User: The target is a bacterial repeat domain-containing protein from Flavobacterium: MKKVVVFFLIVMTSMSCSNDDGNNFHYEYIPVDSVVLPSEFKKDSIYELPFKYVRPTTCHFFDGFYYDRNSNIRTIAIVNGVVEQDNCTTAPINPMTEILRFIPTTEASYIFKLWKGEDSNGNDIYDEIEVPVVP

The starting antibody Fv, numbered sequentially along each chain, is: VH: QITLKESGPTLVKPTQTLTLTCSFSGFSLSTAFVAVGWIRQPPGKALEWLALIDYDDNKFHTTSLKTRLTISKDTSKNQVVLTMTNMDPVDTATYYCARADGESPTPPSALDIWGQGTTVTVSS VL: ELVLTQPPSVSAAPGQKVTISCSGSSSELGYTAVSWYQQLPGTAPKLLIYDNEEPSSGIPDRFSGSKSGTSATLGITGLQTGDEADYYCGTWDRSLKAGVFGGGTELTVL

Model: All structures and changes in binding described here are computed predictions, not measurements.

User: What does heavy-chain Glu103→Met + light-chain Glu28→Tyr do?

Model: Predicted binding is weaker. In the starting template, heavy-chain Glu103 in CDR-H3 forms a salt bridge with target Arg74 and lies against Arg69, while light-chain Glu28 in CDR-L1 touches target Tyr27. Methionine cannot form that bridge, a plausible cost, but the variant has no reliable pose and either mutation could be responsible.

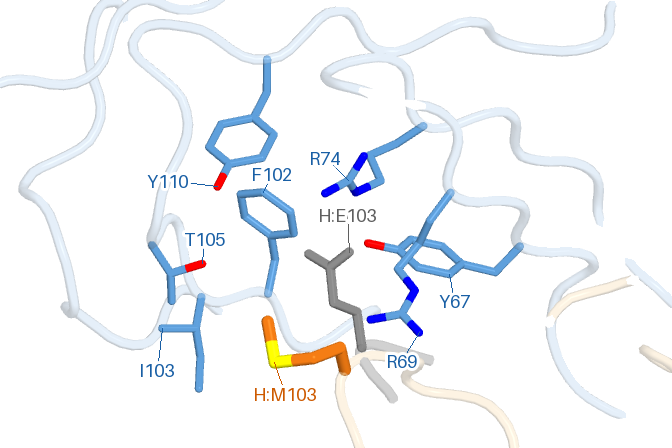
Heavy-chain Glu103→Met, with the old side chain gray, the new one orange, and target residues including Arg69 and Arg74 blue. These views use one predicted model apiece and draw its polar contacts as dashes; the description keeps to bonds found in a majority of the models.

User: How about light-chain Tyr31→Ile?

Model: It is predicted to bind worse. This CDR-L1 tyrosine rests on target Tyr27, Glu28 and Tyr29 and hydrogen-bonds to the backbone of target Tyr27. Isoleucine's placement is uncertain, but with neither a flat ring nor a hydroxyl it probably fits this strand less well.

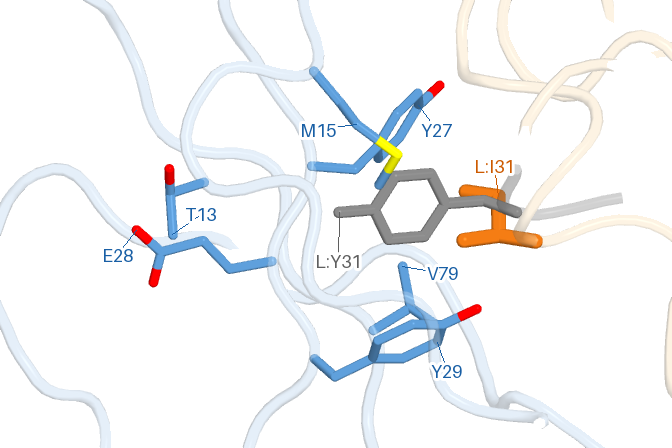
Light-chain Tyr31→Ile beside target Tyr27, Glu28, Tyr29 and Val79.

User: And heavy-chain Phe33→Glu + light-chain Ser27→Leu?

Model: That step brings a large predicted loss. Heavy-chain Phe33 in CDR-H1 covers target Arg101, Phe102 and Ile103, whereas light-chain Ser27 in CDR-L1 has no consistent partner. A charge may suit that partly hydrophobic patch poorly, though the new contacts are unclear and the leucine could also contribute.

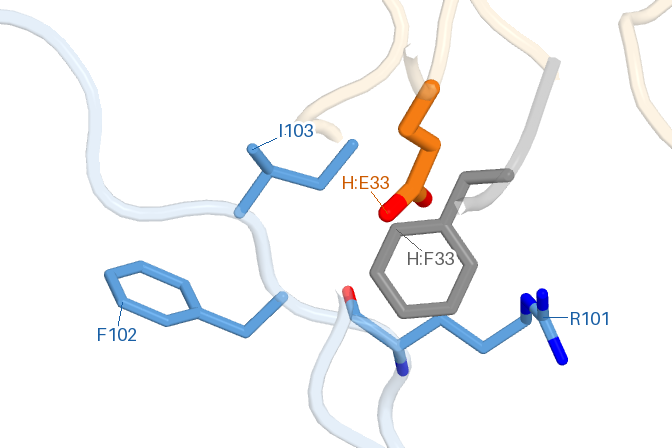
Heavy-chain Phe33→Glu with target Arg101, Phe102 and Ile103.

User: What happens with heavy-chain Phe33→Tyr?

Model: Predicted binding is essentially unchanged, so the template stays. In a shifted pose, the tyrosine still touches target Ile103 and hydrogen-bonds to its backbone, but leaves target Arg101 and Phe102. The new bond may roughly offset the lost packing.

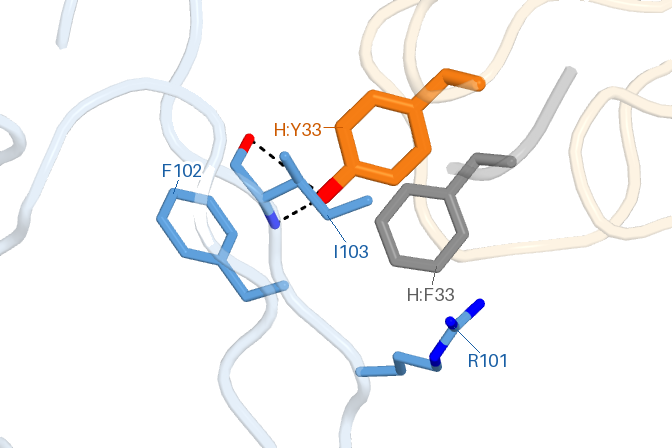
Heavy-chain Phe33→Tyr with target Arg101, Phe102 and Ile103.

User: What about light-chain Asn52→Ser?

Model: Predicted binding is reduced. This CDR-L2 asparagine has no lasting contact with the target, and the serine variant cannot be placed with confidence, so the contacts do not explain the result.

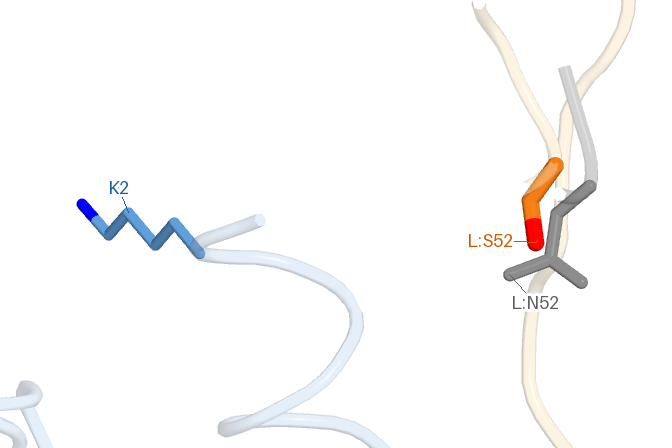
Light-chain Asn52→Ser with target Lys2.

User: How does light-chain Glu54→Pro fare?

Model: It is predicted to bind about as well as the template and is not kept. Either residue at this CDR-L2 position only grazes target Asn70. The pose moves, and heavy-chain Glu103 gains packing on target Phe102 and hydrogen bonds to target Tyr67 and the Ile103 backbone. Meanwhile, heavy-chain Ala32 loses touch with target Ile103. Extra contacts do not always add up to a predicted gain.

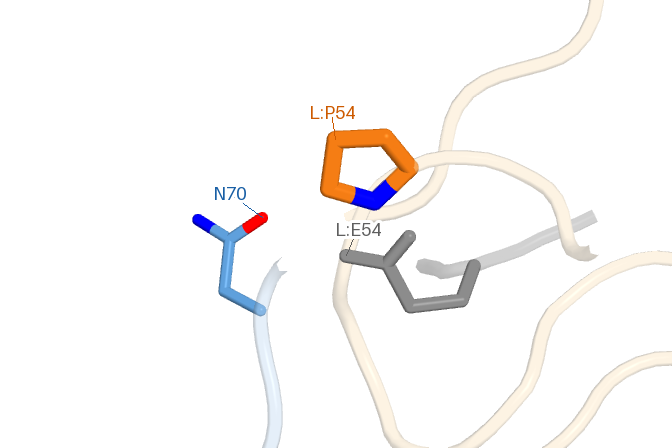
Light-chain Glu54→Pro with target Asn70.

User: And light-chain Tyr31→Trp?

Model: Predicted binding is much weaker. Tryptophan is aromatic, but it is bulkier than tyrosine and lacks its hydroxyl. No dependable pose emerges, but together with the isoleucine result, this suggests that the target's Tyr27 to Tyr29 strand suits tyrosine's particular shape and hydrogen bonding.

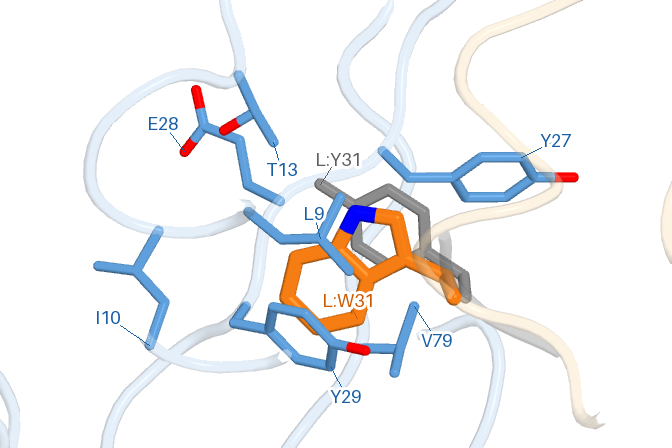
Light-chain Tyr31→Trp laid onto the template's pose, with target Tyr27, Glu28, Tyr29 and Val79.

User: What does heavy-chain Phe33→Ser give?

Model: A predicted loss. Serine's position is unresolved, but it is probably too small to replace the ring against target Arg101, Phe102 and Ile103. That tyrosine is tolerated here also points to a preference for an aromatic side chain.

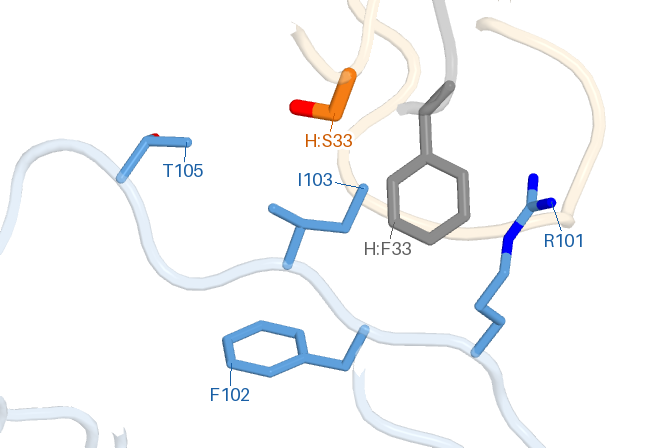
Heavy-chain Phe33→Ser with target Arg101, Phe102, Ile103 and Thr105.

User: How about heavy-chain Glu103→Asn + heavy-chain Leu111→Ile?

Model: The pair is far inferior by the score. Asparagine, like methionine earlier, removes the charge that pairs with target Arg74. Heavy-chain Leu111 has no regular target contact, though it might help shape CDR-H3. The lost charge is a reasonable suspect, but the pose is uncertain and neither mutation is isolated.

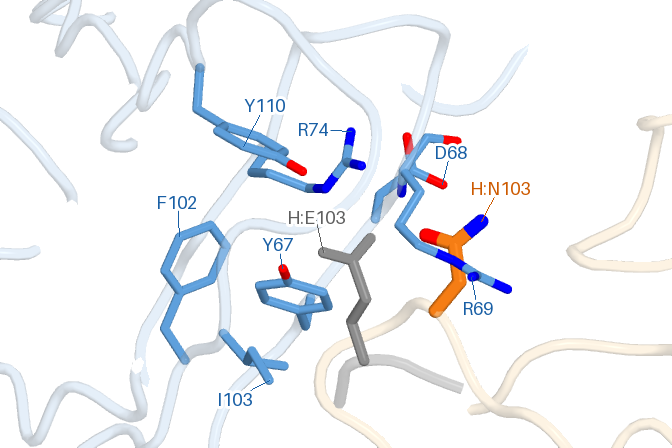
Heavy-chain Glu103→Asn laid onto the template's pose, with target Tyr67, Arg69 and Arg74.

User: And heavy-chain Asp56→Asn + heavy-chain Glu103→Asp?

Model: This variant is predicted to bind far worse. In the template, heavy-chain Asp56 in CDR-H2 forms a salt bridge with target Arg101, as heavy-chain Glu103 does with target Arg74. One mutation neutralizes an acid and the other shortens one. Either could disturb its bridge, and there is no trustworthy pose to show which.

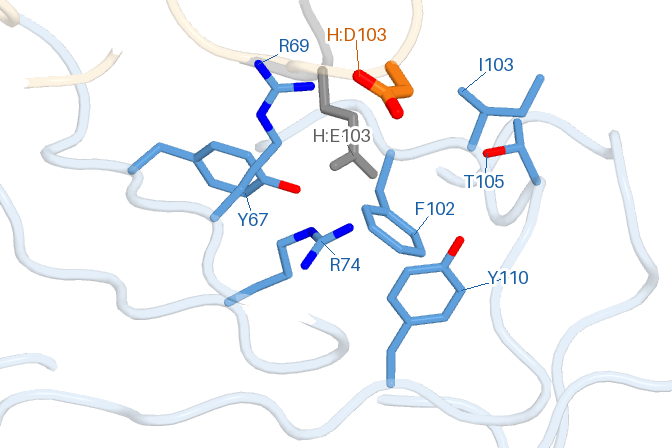
Heavy-chain Glu103→Asp laid onto the template's pose, with target Tyr67, Arg69 and Arg74.

User: What happens with light-chain Ser27→Tyr?

Model: Predicted binding is sharply reduced. The serine has no persistent target contact and the tyrosine's placement is uncertain, so the contacts give no explanation. Leucine here is also part of a large predicted loss, which may mean that this part of CDR-L1 tolerates bulk poorly.

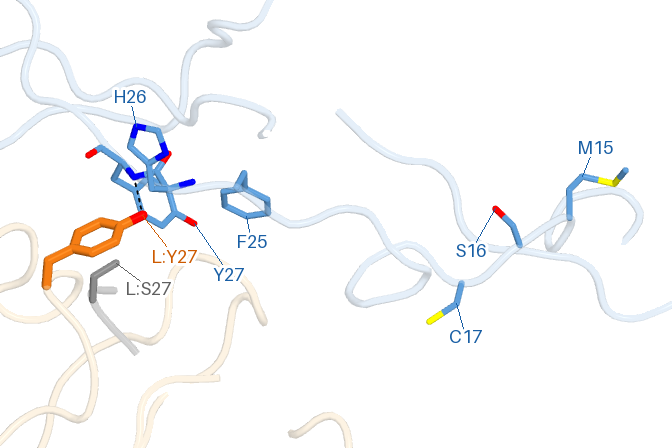
Light-chain Ser27→Tyr with target Phe25, His26 and Tyr27.

User: What about light-chain Ala33→Asn?

Model: It gives a large predicted gain and becomes the template. The CDR-L1 alanine has no stable partner, whereas asparagine packs against target Tyr66 and hydrogen-bonds to it and to the backbone of target Tyr67. An amide can both donate and accept hydrogen bonds, which seems to suit this strand.

The pose also shifts. Heavy-chain Glu103 gains hydrogen bonds to target Tyr67 and the Ile103 backbone, and heavy-chain Ser104 gains one to the backbone of target Arg101. The same glutamate bonds appear with light-chain Glu54→Pro without benefit, so the asparagine's own contacts are the likelier cause.

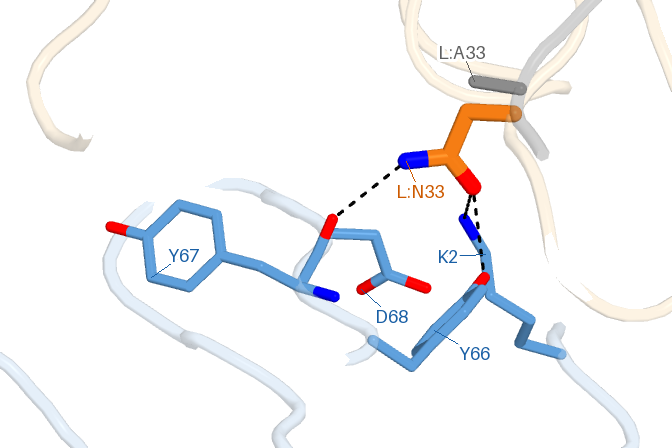
Light-chain Ala33→Asn with target Tyr66, Tyr67 and Asp68.

User: What does heavy-chain Glu103→Asp do on this template?

Model: Predicted binding is improved, and the mutation is carried forward. Aspartate keeps the salt bridge to target Arg74, the hydrogen bonds to target Tyr67 and Ile103, and the contact with target Phe102. It gives up packing on target Tyr67, Arg69 and Arg74 and settles against Ile103. A shorter acid may hold the same polar partners with less flexibility to lose. The earlier predicted loss involving this mutation may therefore reflect heavy-chain Asp56→Asn, the different template, or both.

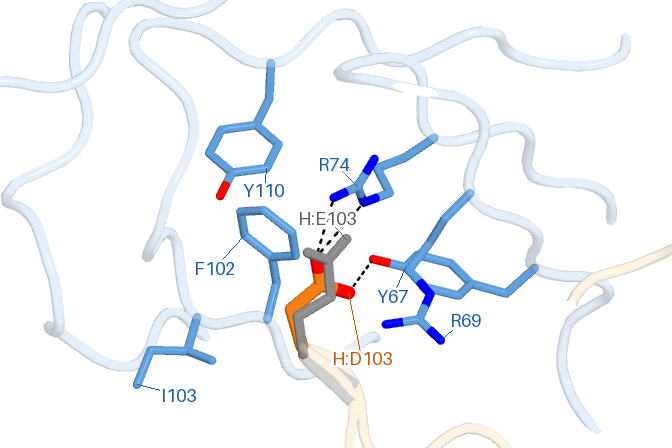
Heavy-chain Glu103→Asp with target Tyr67, Arg74, Phe102 and Ile103.

User: And heavy-chain Pro105→Asn + light-chain Ser95→Arg?

Model: Predicted binding is stronger, and both join the template. Heavy-chain Pro105 in CDR-H3 simply leans on target Arg101. Asparagine keeps that contact and adds hydrogen bonds to the same residue's backbone, including one through its own backbone, which has the NH that proline lacks. In CDR-L3, light-chain Arg95 retains serine's backbone hydrogen bond to target Tyr27 and reaches target Phe25, lying against it and bonding to its backbone.

Elsewhere, light-chain Arg94 gains a bond to the backbone of target Phe65, heavy-chain Asp103 stops packing on target Ile103, and heavy-chain Ser104 loses its bond to target Arg101. Neither mutation can be credited alone.

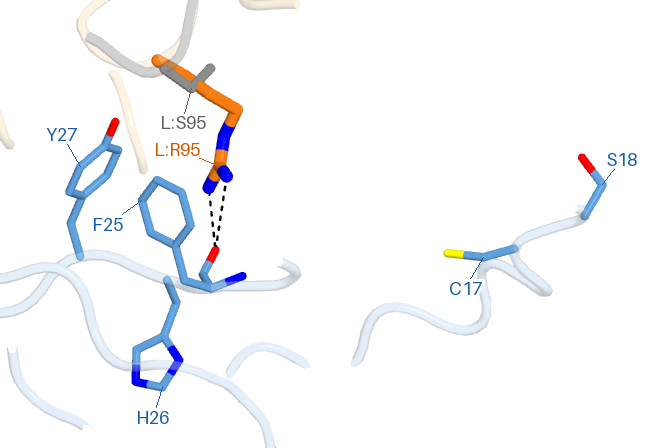
Light-chain Ser95→Arg with target Phe25, His26 and Tyr27.

User: Which design is best overall?

Model: It carries light-chain Ala33→Asn + light-chain Ser95→Arg + heavy-chain Glu103→Asp + heavy-chain Pro105→Asn. Its interface is confidently modelled, and it is predicted to bind far better than the start: VH: QITLKESGPTLVKPTQTLTLTCSFSGFSLSTAFVAVGWIRQPPGKALEWLALIDYDDNKFHTTSLKTRLTISKDTSKNQVVLTMTNMDPVDTATYYCARADGDSNTPPSALDIWGQGTTVTVSS VL: ELVLTQPPSVSAAPGQKVTISCSGSSSELGYTNVSWYQQLPGTAPKLLIYDNEEPSSGIPDRFSGSKSGTSATLGITGLQTGDEADYYCGTWDRRLKAGVFGGGTELTVL

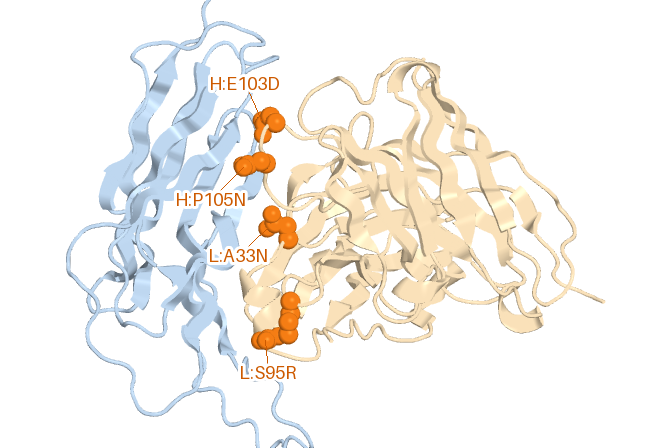
The whole final complex, with the target pale blue, the binder pale orange, and side chains that differ from the start as orange spheres.

User: What does this target want from a binder?

Model: The predictions favor hydrogen bonds to the backbone of its strands, supported by aromatic packing and paired charges. On the light chain, that means Tyr31 along target Tyr27 to Tyr29, Asn33 at target Tyr66 and Tyr67, and Arg94 and Asp51 opposite target Asp63 and Arg69. On the heavy chain, they favor an aromatic ring at position 33 near target Ile103 and an acid at position 103 for target Arg74, preferably aspartate once light-chain Asn33 is present. Heavy-chain Asn105 and light-chain Arg95 are favored as a pair.

The predictions argue against isoleucine or tryptophan at light-chain 31, bulk at light-chain 27, and serine at light-chain 52 or heavy-chain 33. Neutralizing heavy-chain 56 or 103, or putting an acid at heavy-chain 33, also looks unfavorable, though that evidence comes only from paired mutations.